# A nanobody against the copper chaperone CopZ

The starting design is a nanobody modelled against a helix and the adjoining loops of CopZ, a copper chaperone from Bacillota. All structures and binding effects here are computed, not measured, and may be mistaken.

Target sequence: MKETTIKVQGMTCQHCVKAVSGALIKLPGVKDAQVNLEKGEVTVSYHDGLVNVQAMKDAIEGQGYDLG

Starting nanobody: QVQLQESGGGLVQAGGSLRLSCAASGRIDSYKLVGWYRQAPGKEREFVATILGQYYTIYADSVKGRFTISRDNAKNTVYLQMNSLKPEDTAVYYCAAGRRRRGVSDRRGEYLYDYWGQGTQVTVSS

The predicted pose of the binder on its target:
Amino acid sequence: MKETTIKVQGMTCQHCVKAVSGALIKLPGVKDAQVNLEKGEVTVSYHDGLVNVQAMKDAIEGQGYDLG
Amino acid sequence: QVQLQESGGGLVQAGGSLRLSCAASGRIDSYKLVGWYRQAPGKEREFVATILGQYYTIYADSVKGRFTISRDNAKNTVYLQMNSLKPEDTAVYYCAAGRRRRGVSDRRGEYLYDYWGQGTQVTVSS
Repeated sequence: MKETTIKVQGMTCQHCVKAVSGALIKLPGVKDAQVNLEKGEVTVSYHDGLVNVQAMKDAIEGQGYDLG
Repeated sequence: QVQLQESGGGLVQAGGSLRLSCAASGRIDSYKLVGWYRQAPGKEREFVATILGQYYTIYADSVKGRFTISRDNAKNTVYLQMNSLKPEDTAVYYCAAGRRRRGVSDRRGEYLYDYWGQGTQVTVSS
């Protein structure tokens, strides 16, 4: 079980939190996704044999948010 | 600027498979979003599939489980593997490349596509 933190631009409300965390939770191998709106970050707990960080980044960008 | 060229279309019997390719002549890595659309005679162009980056894919319900989109950024190419083809899949298939727009809506496939290919004909006979 690994953990990573990804910076996400433009998260300004709870709808943004639900969209990002929901997209990440749907990925096979993601166990938890905790959004910190103040820092503009999401911390993801995952099984690195089932999912990689690039897939998480693609999913976040797929919801309409830039990274960084 | 990106120029897109589709290939791999043709005539195939129902139940058959085809693999379409969308080759880019420019730097497609500036456009993380690549999609496939199709247009049958007398109908409006409709969404088929999109890929953002390497792993984020969306499919139209009519093709889920049968079609697979993928991309190879080293070759500046996106593919559409079409299996279990049906006569209703008959259309001209277009690829498109664009930027992801931060959604002001519900994040369905309302992405902006800057460039479109010329199209390739796929004909599925019964």

Numbering is sequential along each chain. In the binder's CDR2, Q54 and Y55 make backbone hydrogen bonds to target D58, while L52 and Y56 lie against the helix. Binder K32 in CDR1 forms a salt bridge with target E61, and R100 and R102 in CDR3 pair with target D66. Each candidate is compared with its parent sequence, the best design so far.

## The helix face and its acidic residues

The first candidate carries G53S and R101Y. Binder G53 grazes target D58, and binder R101 has no steady contact. In the computational screen, the pair is predicted to weaken binding greatly and is dropped. No reliable pose emerges; perhaps the CDR2 turn needs glycine's small size or flexibility.

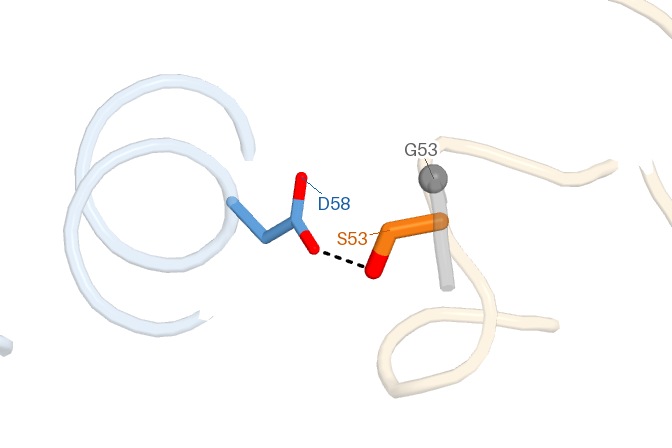
G53S beside target D58, with the old side chain in gray, the new in orange and target residues in blue. Each close-up shows one of several predicted models, with close polar atoms joined by dashes; the description keeps to bonds found in a majority of the models.

K32W replaces the lysine paired with target E61, and R101Q changes the noncontacting arginine. With these mutations, the modelled binder appears to bind far less tightly, so the parent stays. Its placement is uncertain, but losing the salt bridge is a plausible cost.

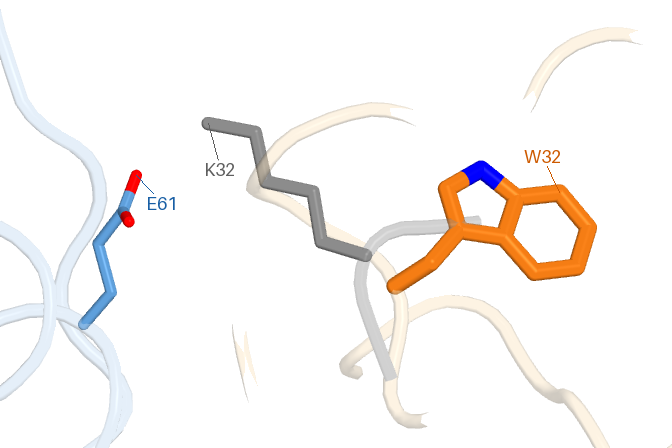
K32W beside target E61.

Y56M replaces a ring that covers target D58, A59 and G62 and hydrogen-bonds to Q63. Its partner, R100V, replaces an arginine touching target E61, G64 and D66. Against the parent sequence, predicted binding is weaker, and neither is kept. No dependable pose shows whether the ring or the charge matters more.

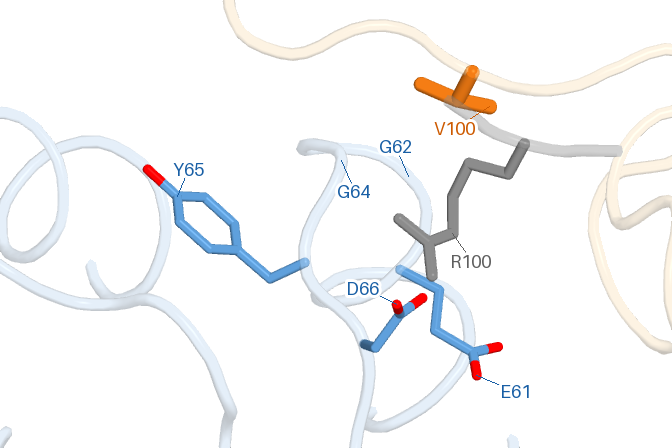
R100V with target E61, G62, G64, Y65 and D66.

Q54H alters a residue whose backbone bonds to target D58, while Y111S alters one without steady contact. The screen predicts essentially unchanged binding, and the parent is retained. Binder H54 keeps the bond, probably because a main-chain interaction depends little on the side chain.

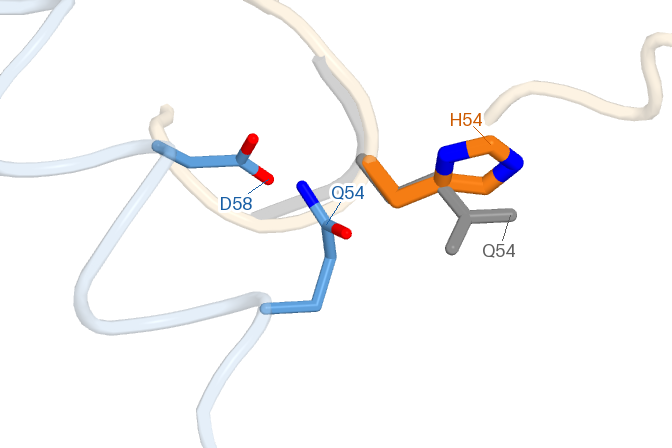
Binder mutation Q54H with the target's Q54 and D58.

K32N changes the partner of target E61. Alongside it, Y55R replaces a tyrosine that bonds to target N52 and D58 and rests against target Q54 and A55. With both, the binder is expected to hold far less tightly, and they are discarded. The complex is poorly defined, possibly because a charge pair and an aromatic surface vanish together.

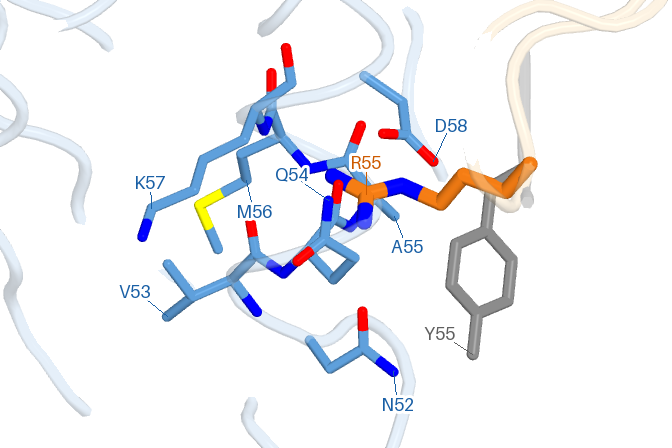
Y55R laid onto the parent's pose, with target residues N52 through D58.

Y55N and Y56H replace both CDR2 tyrosines, whose contacts stretch from target N52 to Q63. Computed binding is much weaker than for the parent, which stays. The model cannot place this candidate reliably; smaller, more polar side chains may cover the helix poorly.

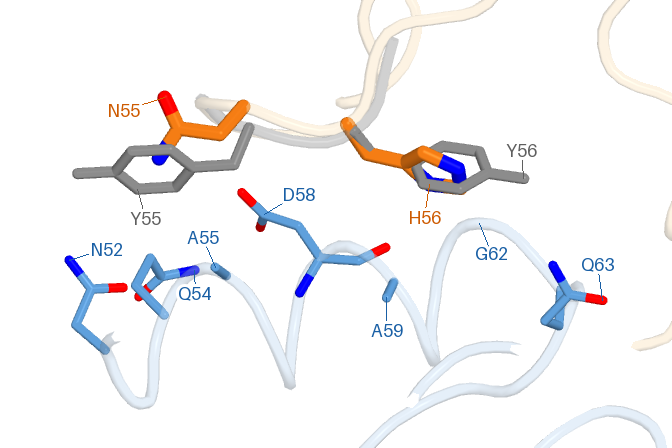
Y55N and Y56H laid onto the parent's pose, with target N52, Q54, A55, D58, A59, G62 and Q63.

## The end of the helix and the periphery

G53P and R107Y change residues that only brush target D58 and G64, respectively. The screen predicts a large loss of binding, and the pair is dropped. No trustworthy pose explains it, although proline's constrained backbone could distort CDR2, consistent with a preference for glycine there.

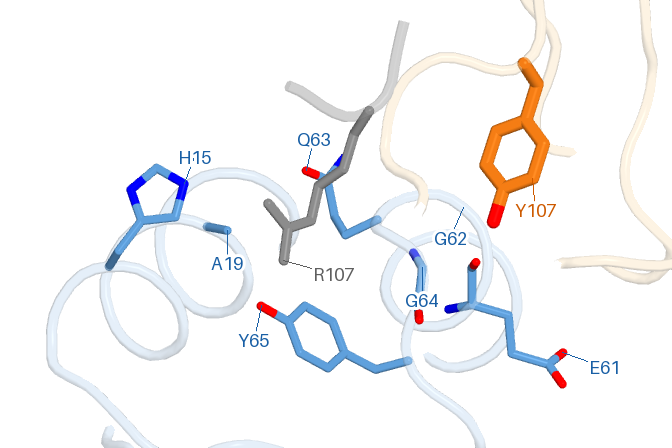
R107Y laid onto the parent's pose, with target H15, A19 and E61 through Y65.

The next candidate combines V34A, at a position without steady contact, with R107Y, at the arginine skimming target G64. With these, the modelled binder appears to bind far more tightly, and it becomes the parent sequence.

Binder Y107 lies against target G62 and hydrogen-bonds to the backbone of E61 and G62, while binder R100 gains a salt bridge to target E61. Glycine leaves the main chain exposed, which probably suits a flat ring bearing a hydroxyl. Binder A34 makes no steady contact but could influence loop shape, so neither mutation earns sole credit. The result also points to G53P as the likely liability in the preceding candidate.

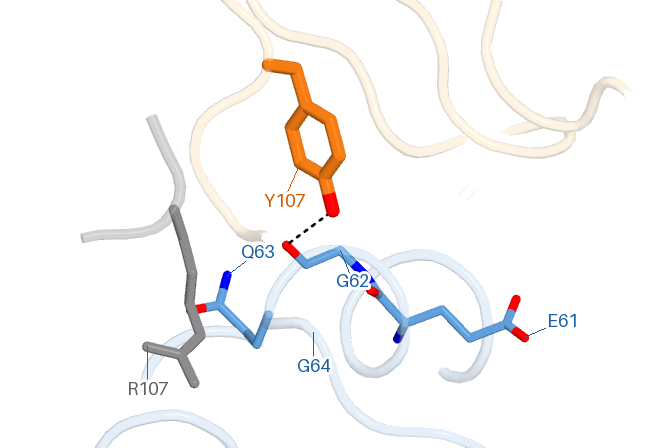
R107Y with target E61 through G64, the earlier binder laid onto the new pose.

S30K and L112R change two residues with no lasting target contact. Against the parent sequence, predicted binding is stronger, and both are carried forward. Neither new side chain settles on the target, though binder L52 now also reaches target G62. Added positive charge may complement this acidic site, but direct contacts do not clearly explain the gain.

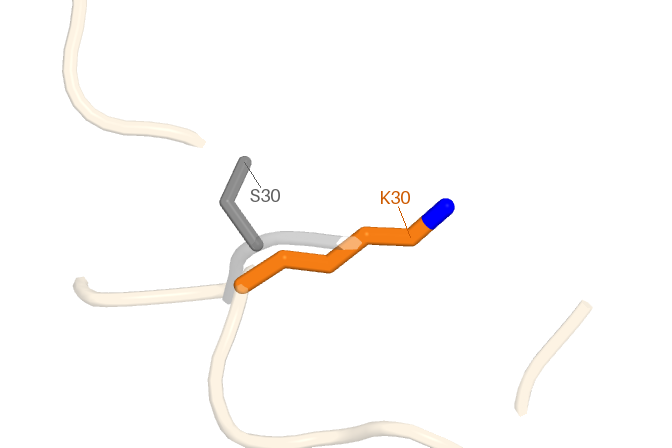
S30K, with no target residue close enough to be drawn.

I58T alters a noncontacting residue, and S105P replaces a serine that now rests against target Q63. The screen predicts much weaker binding, so neither is kept. Binder P105 still meets target Q63 and binder T58 makes no steady contact, while binder L52 loses target G62. These small changes leave the large effect unexplained.

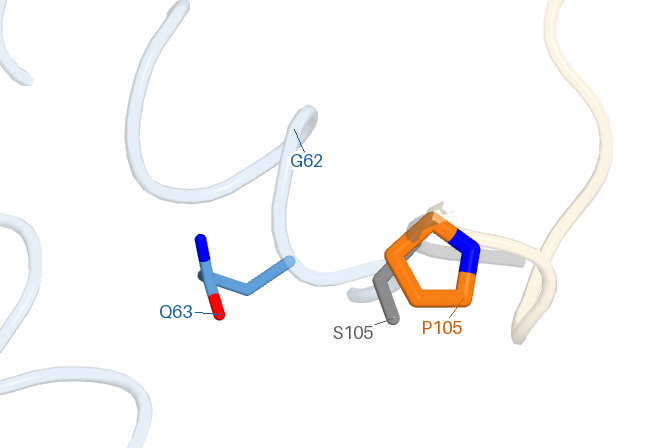
S105P with target G62 and Q63.

Y56F removes the hydroxyl from the tyrosine that covers the helix and bonds to target Q63, while S105T enlarges another neighbor of Q63. With both, the modelled binder appears to bind about as tightly, and the parent stays.

Binder F56 keeps target D58 and G62 but loses A59 and the Q63 bond, and binder T105 still touches Q63. The ring therefore seems more important than its hydroxyl. Binder L52 again loses target G62, suggesting that this contact is dispensable.

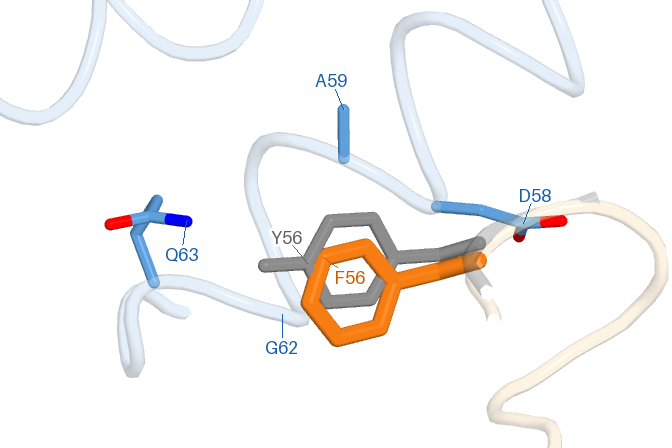
Y56F with target D58, A59, G62 and Q63.

Y31F changes a residue without steady contact, and S105G removes the side chain lying against target Q63. Relative to the parent, computed binding is far weaker, and the pair is discarded. Binder F31 stays clear, and G105 only grazes target G62. Binder L52 loses target G62, while binder Y107 picks up a bond to the backbone of target E61. Position 105 may need a small side chain and ordinary backbone flexibility, which serine and threonine offer but glycine and proline do not; no candidate isolates this.

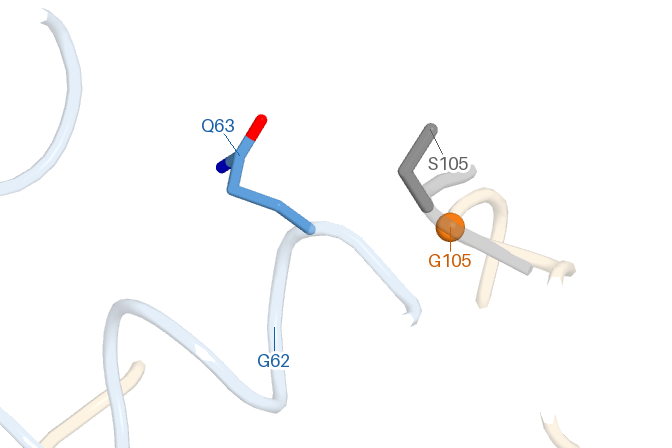
S105G with target G62 and Q63.

## The flanking loops and the helix between them

Y55H replaces the tyrosine contacting target N52, Q54, A55 and D58, and R102G removes an arginine lying against target D66. The screen predicts a steep drop in binding, leaving the parent in place. No clear pose is found, and either reduced helix coverage or lost charge could be responsible.

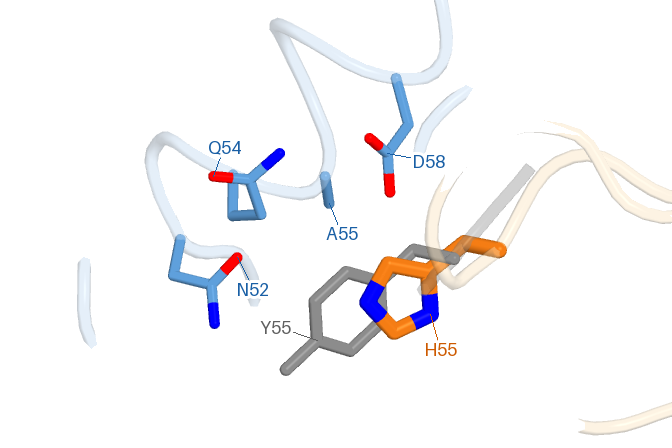
Y55H with target N52, Q54, A55 and D58.

R100H replaces the arginine bridging target E61 and D66. G103L replaces a glycine that shares a main-chain hydrogen bond with target G64. With these, the binder is expected to bind far less tightly, and neither is kept.

The pose shifts. Binder H100 bonds to the backbone of target E61 and touches G64, but both salt bridges disappear, and binder L103 merely brushes target G64 and Y65. Binder S105 and Y107 lose their holds on target Q63 and G62, although binder Y55 gains packing against target D58. A shorter, mostly neutral histidine and a bulky leucine may together unseat CDR3.

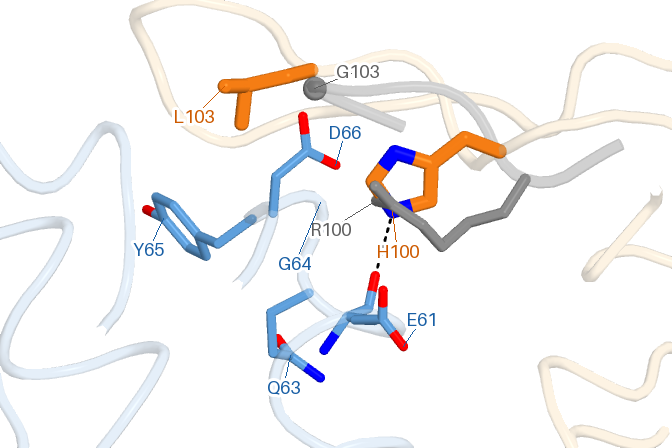
R100H and G103L with target E61 and Q63 through D66.

L52D changes the leucine against target E61 and G62, while Y55F removes the hydroxyl from the tyrosine bonded to target N52. Against the parent, predicted binding is far weaker, and the pair is dropped. The pose is unresolved. Repulsion between the new aspartate and target E61 is plausible, though the missing hydroxyl may contribute.

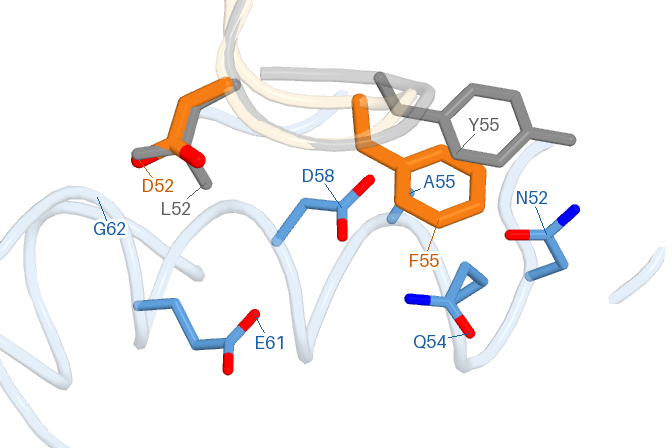
L52D and Y55F laid onto the parent's pose, with target N52, Q54, A55, D58, E61 and G62.

Y55N and Y56W exchange the two tyrosines spanning target N52 to Q63. The screen predicts greatly weakened binding, and the parent is retained. No convincing placement emerges. Every candidate altering binder Y55 fares poorly, which suggests a need for that tyrosine, though tryptophan may also crowd the helix.

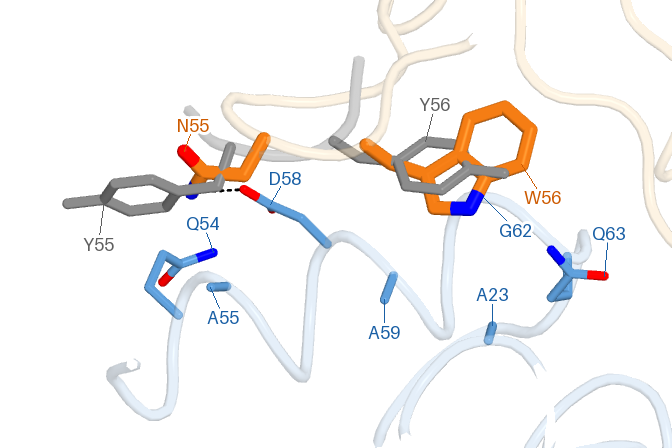
Y55N and Y56W with target A23, Q54, A55, D58, A59, G62 and Q63.

## The whole interface

The best design overall carries S30K, V34A, R107Y and L112R. It is predicted to bind far more strongly than the starting design, with moderate confidence in the modelled interface.

Final nanobody: QVQLQESGGGLVQAGGSLRLSCAASGRIDKYKLAGWYRQAPGKEREFVATILGQYYTIYADSVKGRFTISRDNAKNTVYLQMNSLKPEDTAVYYCAAGRRRRGVSDYRGEYRYDYWGQGTQVTVSS

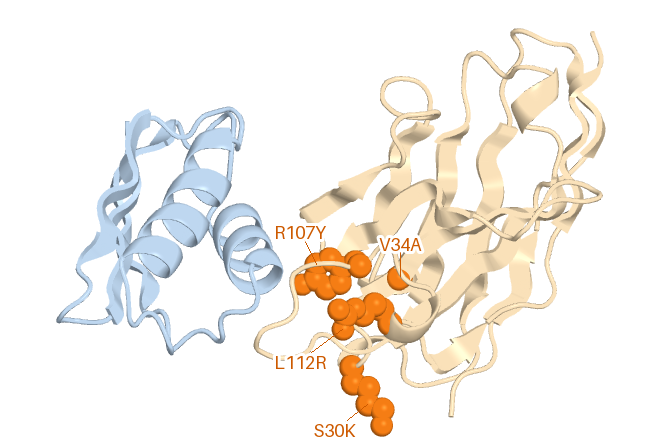
The final complex, with the target pale blue, the binder pale orange and side chains that differ from the start as orange spheres.

The predictions favor positive charge facing target E61 and D66, supplied by binder K32, R100 and R102, and perhaps extra basic residues at the periphery. Along the helix, they favor leucine at binder position 52, tyrosine at 55, and tyrosine or phenylalanine at 56. Position 54 binds through its backbone and tolerates histidine. At the helix end, they favor binder Y107 against target G62, in combination with binder A34, and serine or threonine at 105 beside target Q63.

They disfavor replacing binder G53 or G103, placing an acid near target E61, removing the salt bridges or CDR2 rings, and putting glycine or proline at binder position 105. Because the mutations come in pairs, each of these single-position preferences remains an inference.